# Antibody Fv variants against phthalate dioxygenase reductase

The target is the 2Fe-2S ferredoxin-type domain of phthalate dioxygenase reductase from Burkholderia cepacia.

Target sequence: FTVRLSRSGTSFEIPANRSILEVLRDANVRVPSSCESGTCGSCKTALCSGEADHRDMVLRDDEKGTQIMVCVSRAKSAELVLDL

Starting Fv, with heavy (H:) and light (L:) chains each numbered sequentially: VH: QVQLVESGGGVVRPGRSLRLSCAASGFTFSDYSMNWVRQAPGKGLEWVAYILDDGDLKYYRDSVKGRFTISRDDSKNTLYLQMNSLRTEDTAVYYCAREDKIKIRIYLSLYVLGVWGLGTTVTVSS VL: DIVMTQSPLSLSVTPGEPASISCRSSQSLLASTGLNLLDWYLQKPGHSPQLLIYLASYRYSGVPDRFSGSGSGTEYTLKISRVEAEDVGVYYCMQKIDRPLTFGQGTKLEIK

Modelled complex:
């Protein structure tokens, strides 16, 4: 799936074997993270568009439309747009 | 044969409304994010608004926010700009522009304004 | 907003001679990816804009190789090695590192 960064106007292909966070870190994109397991909420990122495949244990149901845990979650749609 | 054609421009008094259309042909319109860019007479280019390909994400320049609404109808291959509460400083030629994706590296892409329409003229004068 | 400043604002060139246009930004356009998020557009008289150069230095499809771009960070240059009559128009730089997208004031290129 593709992740688009709405602020910087770039996009990244996220392969099946890598997290969103790993791909963004390798490209030197600053993403807050102190826990990569999806349990502490520190990789929570605003989701501007697209349907997430939520795999975290942190987000409330009312957050899942507008937030994603980039360390563990993936996409149900072909593209996600993040507020980065 | 890729083409964008704007229409709906005209001469109006301040405070009135206009709706611009941008008719797309020669490509799958629903695959592309779109922009409006304007150019005041004798002046440079000024970005106005953006809409994502799925229509759910929109951005505006501050001076038009709350007055202009960008929208799209993919079944008609048409981009719109609803312009309310028009001001004299909104006088310009309005272009629609298609956002084209360019692959830079195997996993990295970026975007350019690769296809521009012919422009439609909006004149706001008292 | 990121302010883009072009110089000169007008340029008159003898055919076959080189031309150089500068663009300066109020903030760095160098992204974390190492890319300079600066594009150049040409608007020929009576026409809509067309893309010439993207990412400071890459020629867009169909653009002659007499056009070249360079620069990094806050300072960028568009060069035409030998100006032709068809190159007449207004040249704009545009930054795309942050919203809103902003253009330079334009540089009008004329033939002497």
């Amino acid at each position: 799936f593709t992740v688009r960064l709405s602020r910087s106007g770039t996009s990244f292909e996220i392969p099946a074997n890598r997290s969103i966070l790993e791909v963004l870190r390798d490209a030197n994109v600053r993403v807050p993270s102190s826990c990569e397991s999806g349990t502490c909420g520190s990789c929570k990122t605003a989701l501007c568009s697209g349907e997430a495949d939520h795999r975290d244990m942190v987000l409330r149901d009312d957050e899942k439309g507008t937030q994603i845990m980039v360390c563990v979650s993936r996409a149900k749609s072909a593209e996600l747009v993040l507020d980065l | 044969q890729v083409q964008l054609v704007e229409s709906g421009g005209g001469v109006v008094r301040p405070g009135r409304s206009l709706r611009l259309s941008c008719a797309a042909s020669g490509f799958t319109f629903s695959d592309y994010s779109m922009n409006w860019v304007r150019q005041a007479p004798g002046k440079g280019l000024e970005w106005v608004a953006y809409i994502l390909d799925d229509g759910d994400l929109k951005y505006y320049r501050d001076s038009v926010k709350g007055r202009f609404t960008i929208s799209r109808d993919d079944s008609k291959n048409t981009l719109y700009l609803q312009m309310n509460s028009l001001r004299t400083e909104d006088t310009a030629v309005y272009y629609c522009a298609r956002e084209d994706k360019i692959k830079i590296r195997i996993y990295l892409s970026l975007y350019v304004l690769g296809v521009w329409g012919l422009g439609t003229t909006v004149t706001v004068s008292s | 907003d990121i302010v883009m400043t072009q110089s000169p604002l007008s340029l008159s060139v003898t055919p076959g001679e080189p031309a150089s246009i500068s663009c300066r930004s109020s903030q760095s356009l160098l992204a974390s990816t190492g890319l300079n998020l600066l594009d150049w557009y040409l608007q020929k008289p009576g026409h809509s804009p067309q893309l010439l150069i993207y990412l400071a230095s890459y020629r867009y499809s169909g653009v002659p190789d007499r056009f070249s771009g360079s620069g990094s960070g806050t300072e960028y240059t568009l060069k035409i090695s030998r100006v032709e009559a068809e190159d007449v128009g207004v040249y704009y730089c545009m930054q795309k590192i942050d919203r809103p997208l902003t253009f330079g004031q334009g540089t009008k290129l004329e033939i002497k």

All structures and binding effects here are computed rather than measured, and they may be mistaken.

## L:R99W

L:R99, in CDR-L3, sits close to another positive side chain, target R7. The L:R99W mutant shows enhanced predicted binding and becomes the running best. The tryptophan hydrogen-bonds to the backbone of target S6, so the gain probably comes from exchanging charge repulsion for a favorable contact.

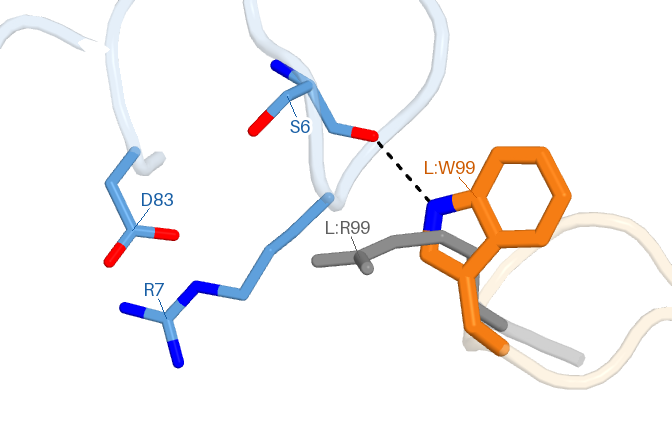
L:R99W near target S6, R7 and D83, with the old side chain gray, the new one orange and target residues blue. Throughout, dashed lines are the polar contacts of just the one model drawn; the discussion ignores those that don't recur across predictions.

## H:D53Y/L:S32G/L:L37Y

H:D53, in CDR-H2, lies near the likewise negative target E79. In CDR-L1, L:S32 hydrogen-bonds to the backbone of target N28, and L:L37 grazes target S8. The combination is a predicted gain for binding and is carried forward.

H:Y53 hydrogen-bonds to target E79 and rests against E79 and V81. L:G32 bonds to target N28 through its own backbone, and L:Y37 hydrogen-bonds to target T10. Relief of repulsion may contribute, but no replacement can be credited alone.

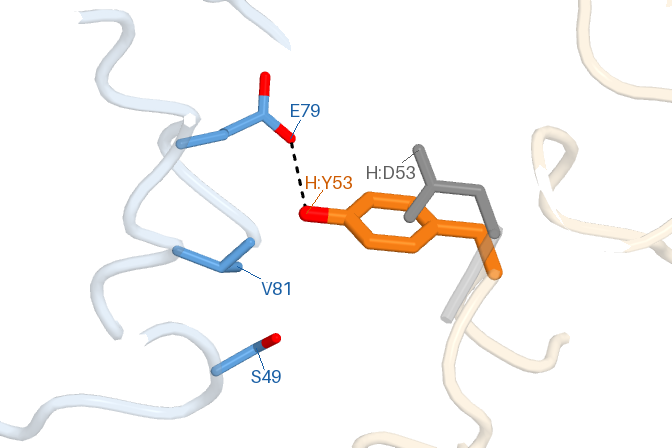
H:D53Y with target S49, E79 and V81.

## H:K101Y/H:Y107H/L:I97Y

In CDR-H3, H:K101 brushes target T2, S11 and E79, while H:Y107 lies against target E13 and pairs with its backbone. L:I97, in CDR-L3, just reaches target R7 and S8. For this variant, the predicted strength of binding shrinks sharply, and the running best stands. No reliable complex emerges. The new tyrosines may be too bulky, but the cause is unresolved.

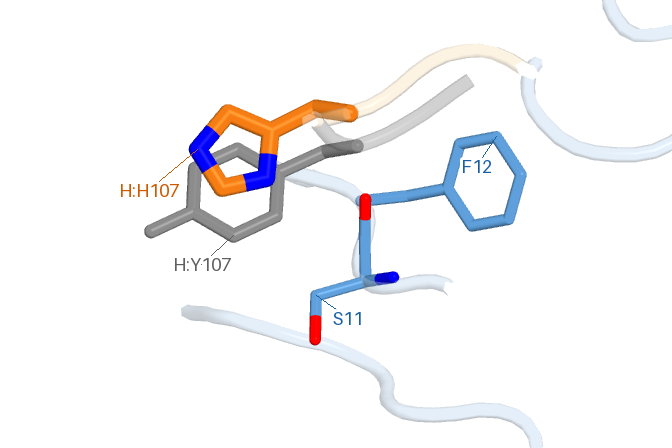
H:Y107H near target S11 and F12, with the previous binder overlaid on the new pose.

## H:Y111W

H:Y111, in CDR-H3, lies across target R4, G9 and S11 and hydrogen-bonds to S11. H:Y111W is predicted to make a far worse binder and is dropped. The Fv cannot be placed on the target with confidence. Tryptophan is larger and lacks the hydroxyl, which suggests that this site needs tyrosine's shape or hydrogen bonding as well as an aromatic ring.

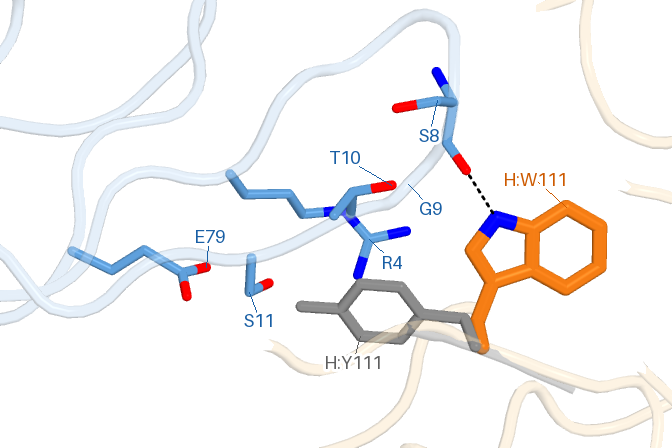
H:Y111W among target R4, S8, G9, T10, S11 and E79.

## H:D56R/H:Y107R

H:D56, in CDR-H2, lightly touches target C48 and S49, and H:Y107 has its packing and backbone pairing with target E13. With both arginines in place, predicted binding rises, giving a new running best.

H:R107 keeps those contacts, adds a salt bridge to target E13 and leans on target P15. H:R56 stays peripheral. Charge pairing with the glutamate is a plausible reason, although neither replacement is tested separately.

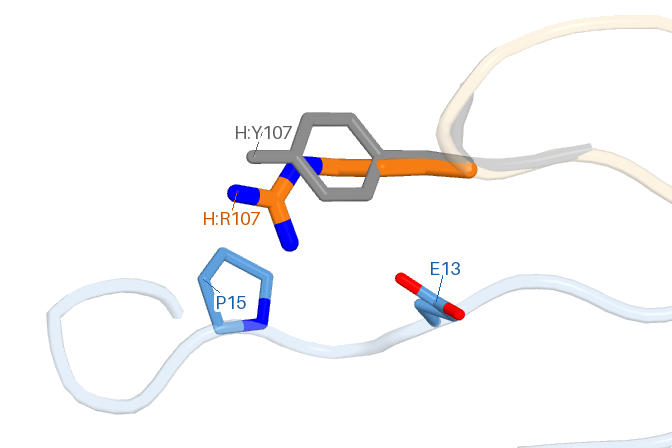
H:Y107R with target E13 and P15.

## H:I106P

H:I106, in CDR-H3, makes only faint contact with target E13. In the H:I106P mutant, predicted binding is slightly enhanced, and the replacement is kept. The proline's contact is equally faint, so contacts do not explain the gain. Its ring may steady the loop just before the stretch that pairs with the target's backbone.

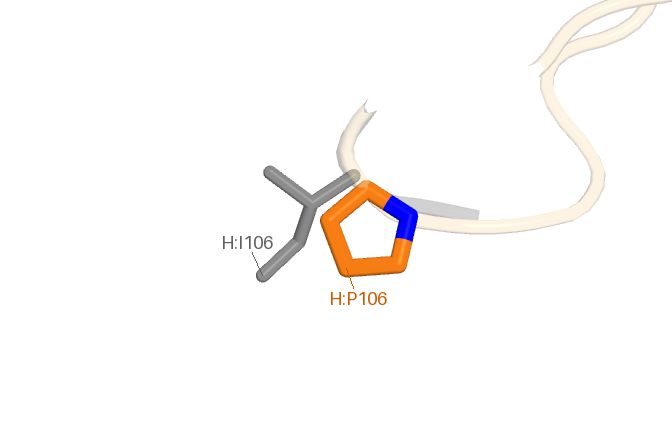
H:I106P, with no target residue near enough to be drawn.

## H:S33F/H:Y50Q

Both positions face target R4: H:S33 in CDR-H1 grazes it, and H:Y50 in CDR-H2 hydrogen-bonds to it. H:S33F/H:Y50Q is a large predicted loss for binding and is set aside. The modelled pose is unreliable. Phenylalanine could crowd the arginine, the shorter glutamine could fail to reach it, or both.

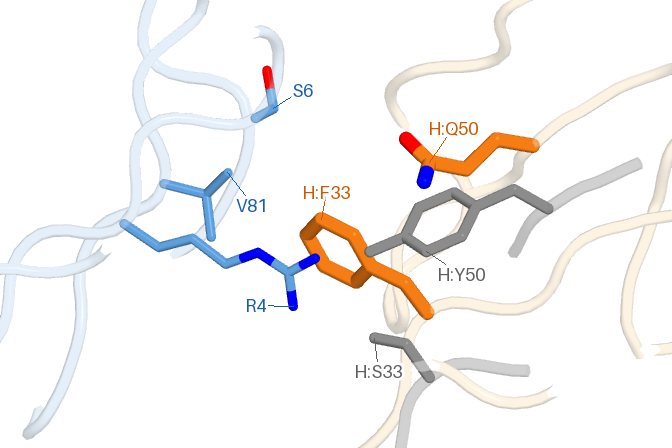
H:S33F/H:Y50Q with target R4, S6 and V81.

## H:Y53S/H:D54N/H:L110D

In CDR-H2, H:Y53 rests against and hydrogen-bonds to target E79, and H:D54 hydrogen-bonds to target S49. H:L110, in CDR-H3, skims target G9. For this variant, computed binding strength shrinks greatly, leaving the running best unchanged. There is no dependable structure to inspect, so losing the tyrosine ring and adding a charge at H:110 are only candidate causes.

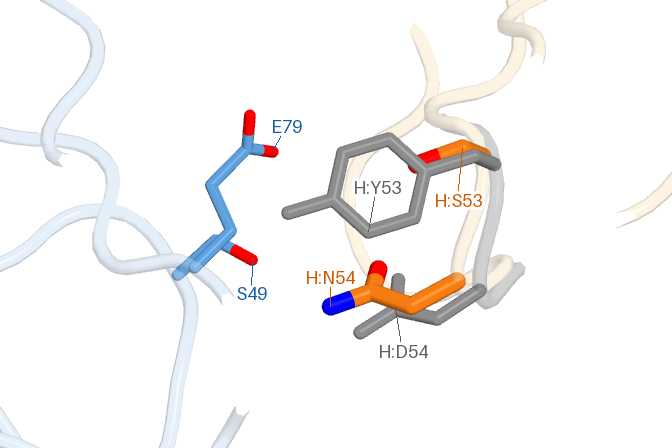
H:Y53S/H:D54N near target S49 and E79, with the previous binder overlaid on the new pose.

## H:L110H

H:L110, with its marginal contact to target G9, now changes alone. H:L110H is expected to make a worse binder and is not kept. Histidine touches target G9 just as lightly, and other residues even gain packing, so the contacts leave the loss unexplained. Leucine may help support the loop's own shape.

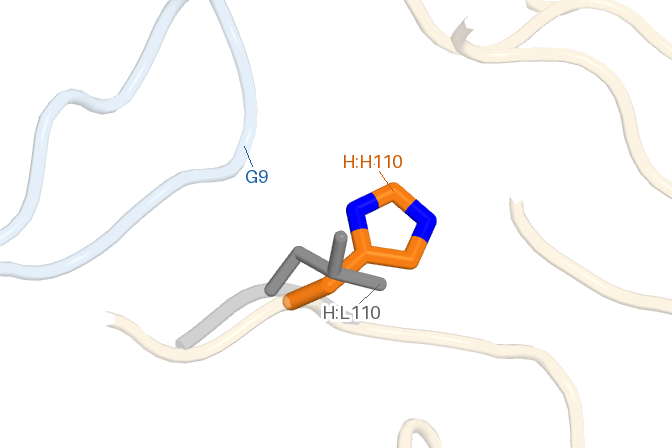
H:L110H beside target G9.

## H:Y53R/H:R56Y/H:Y111E

H:Y53 engages target E79, H:R56 brushes target C48 and S49, and H:Y111 covers target R4, G9 and S11. With H:Y53R/H:R56Y/H:Y111E in place, predicted binding falls steeply, and the variant is dropped.

No trustworthy pose results, although the new charges at H:53 and H:111 look complementary to target E79 and R4. Losing H:Y111 is a likely factor, given the H:Y111W result, but the other replacements may share the blame.

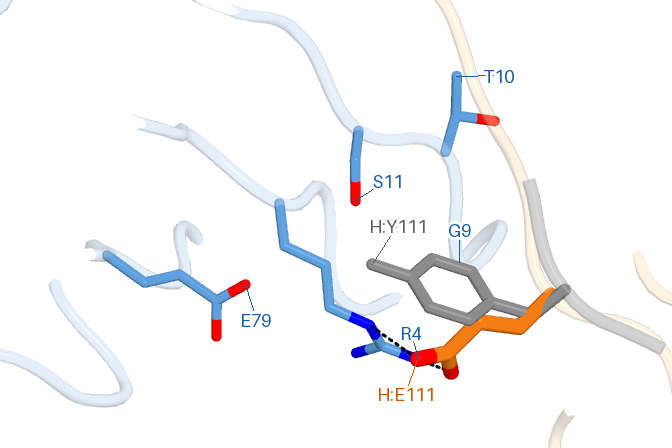
H:Y111E with target R4, G9, T10, S11 and E79.

## L:G32H

L:G32 hydrogen-bonds to target N28 through its backbone. In the L:G32H mutant, predicted binding is roughly preserved, and the running best retains glycine. Histidine lies against target N28 instead of bonding to it, and H:Y53 loses its packing against target E79. This part of CDR-L1 seems to tolerate different ways of meeting the asparagine.

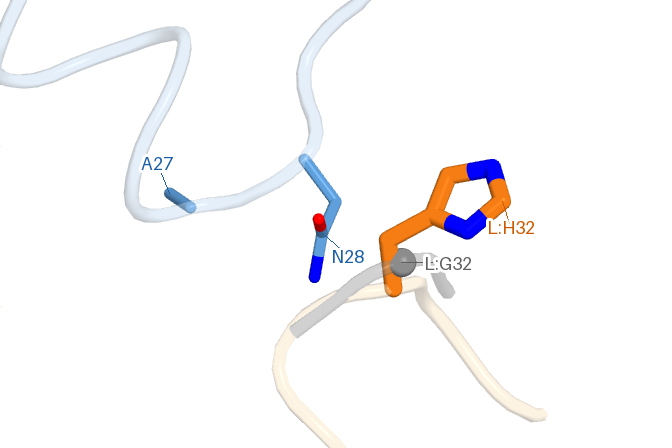
L:G32H with target A27 and N28.

## H:S109N

H:S109, in CDR-H3, pairs backbone to backbone with target S11. H:S109N is a large predicted loss for binding and is discarded.

Asparagine keeps the pairing and even adds a hydrogen bond to target S11. Elsewhere, however, H:R107 loses its salt bridge to target E13, L:Y37 its bond to target T10, and H:Y53 its packing against target E79. The larger side chain may shift how the Fv sits, at a cost that new packing around target T10 and C48 does not repay.

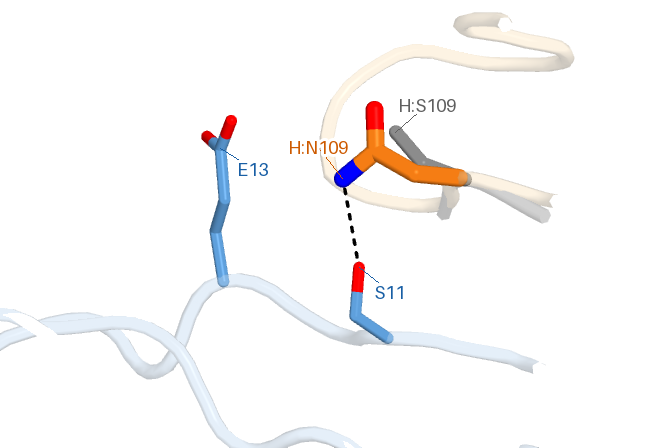
H:S109N with target S11 and E13.

## H:Y53H/H:L108M

H:Y53 has its hydrogen bond and packing with target E79, while H:L108, in CDR-H3, nestles against target T10 and F12. For the H:Y53H/H:L108M variant, modelled binding strength shrinks, so the running best stays.

Histidine keeps only the hydrogen bond, and methionine touches the same residues as leucine. H:R107 loses its salt bridge and sits near the positive target R18, while L:G32 and L:W99 also give up contacts. Even conservative replacements apparently can disturb the wider fit, though their separate effects are unknown.

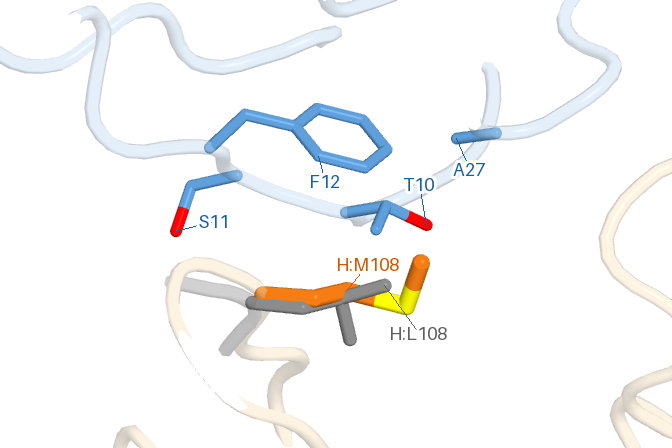
H:L108M with target T10, S11, F12 and A27.

## H:L108Q/L:Y37Q/L:W99E

H:L108 sits against target T10 and F12, and L:Y37 hydrogen-bonds to target T10. L:W99 bonds to the backbone of target S6 and leans on target R7. This variant is predicted to be a far worse binder and is not carried forward. Its placement on the target is uncertain. Trading hydrophobic and aromatic side chains for flexible polar ones probably removes useful packing.

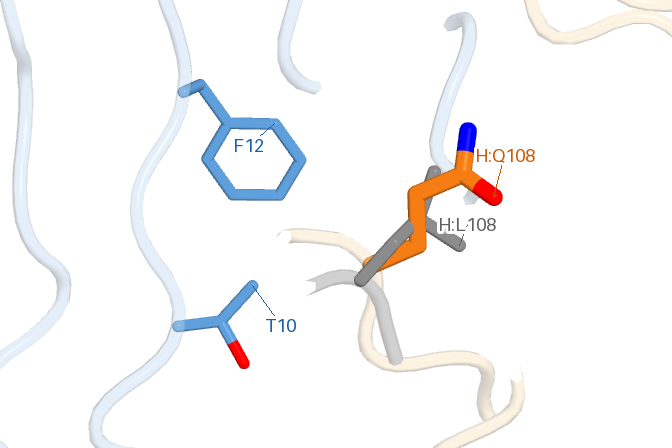
H:L108Q near target T10 and F12, with the previous binder overlaid on the new pose.

## L:G32S

This replacement restores the starting serine at L:G32, whose backbone bonds to target N28. With L:G32S in place, predicted binding stays about level, and glycine remains in the running best.

Serine again hydrogen-bonds to the backbone of target N28. CDR-L1 gains contacts with target A27 and S8, while L:W99 loses its packing against target R7. The result suggests that L:S32G contributes little to the earlier triple replacement.

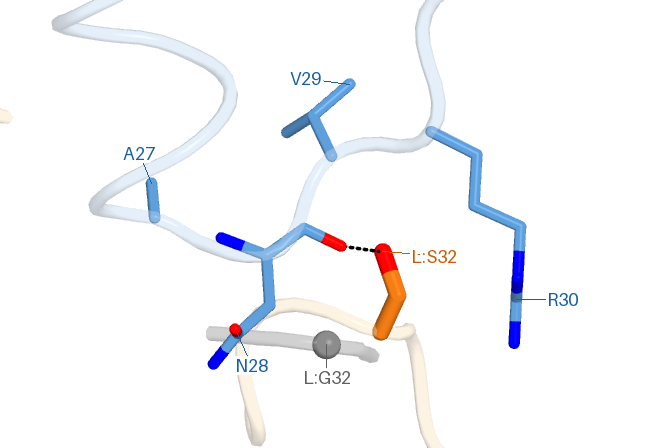
L:G32S with target A27, N28, V29 and R30.

## H:Y59S/L:Y37S

H:Y59, in CDR-H2, hydrogen-bonds to target S6, and L:Y37 to target T10. H:Y59S/L:Y37S is predicted to be a roughly neutral change and is not adopted.

Neither serine holds a steady target contact. Packing is redistributed: H:Y53, H:R107 and H:L108 lose some, while H:L57, H:L110 and H:Y111 gain some. Either the tyrosines' hydrogen bonds are worth little, or the rearrangement compensates for them.

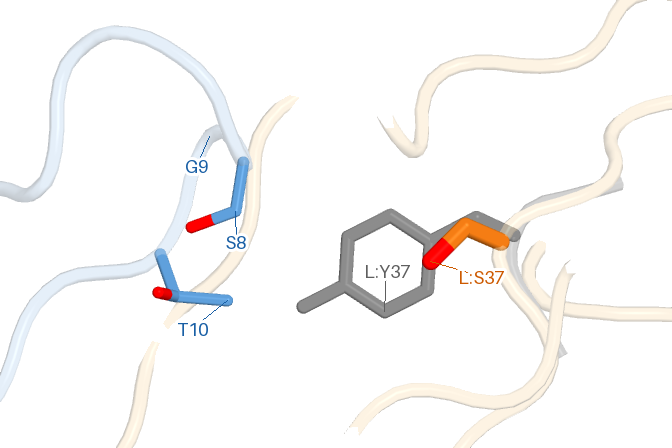
L:Y37S with target S8, G9 and T10.

## H:D53Y/H:D56R/H:I106P/H:Y107R/L:S32G/L:L37Y/L:R99W

The overall best design carries these replacements and is the running best reached with H:I106P. It is predicted to bind far better than the start, with moderate confidence in its modelled interface.

Final Fv: VH: QVQLVESGGGVVRPGRSLRLSCAASGFTFSDYSMNWVRQAPGKGLEWVAYILYDGRLKYYRDSVKGRFTISRDDSKNTLYLQMNSLRTEDTAVYYCAREDKIKIRPRLSLYVLGVWGLGTTVTVSS VL: DIVMTQSPLSLSVTPGEPASISCRSSQSLLAGTGLNYLDWYLQKPGHSPQLLIYLASYRYSGVPDRFSGSGSGTEYTLKISRVEAEDVGVYYCMQKIDWPLTFGQGTKLEIK

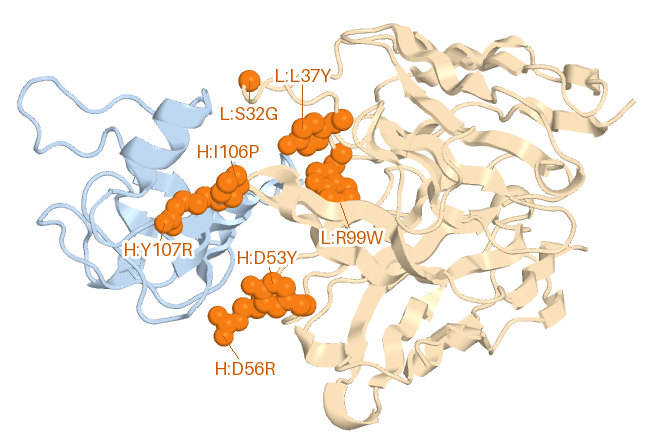
The whole final complex, with the target pale blue, the binder pale orange and side chains that differ from the start as orange spheres.

## What this target wants from a binder

The predictions favor a CDR-H3 that runs along the target's G9–E13 strand, pairing backbones through H:107 and H:109. The preferred side chains are a small serine at H:109, tyrosine at H:111 and leucine at H:110. Combined replacements also point to leucine at H:108, against target T10 and F12, and arginine at H:107, which joins H:K103 in salt-bridging target E13. Proline at H:106 helps slightly.

Around this core, the favored design holds target R4 with the acidic H:E99, a hydrogen bond from H:Y50 and packing from H:L52. H:D54 bonds to target S49. Aromatic residues that can hydrogen-bond, H:Y53 and L:W99, face target E79 and R7. There is more freedom at L:32, which accepts glycine, serine or histidine, and at H:59 and L:37, which tolerate serine together.

The predictions argue against like charges beside target R7 and probably E79, larger side chains at H:109 or H:111, and polar replacements for the CDR-H3 leucines. They also discourage disturbing the residues around target R4. An added hydrogen bond or opposite charge is not expected to help if it costs the surrounding fit.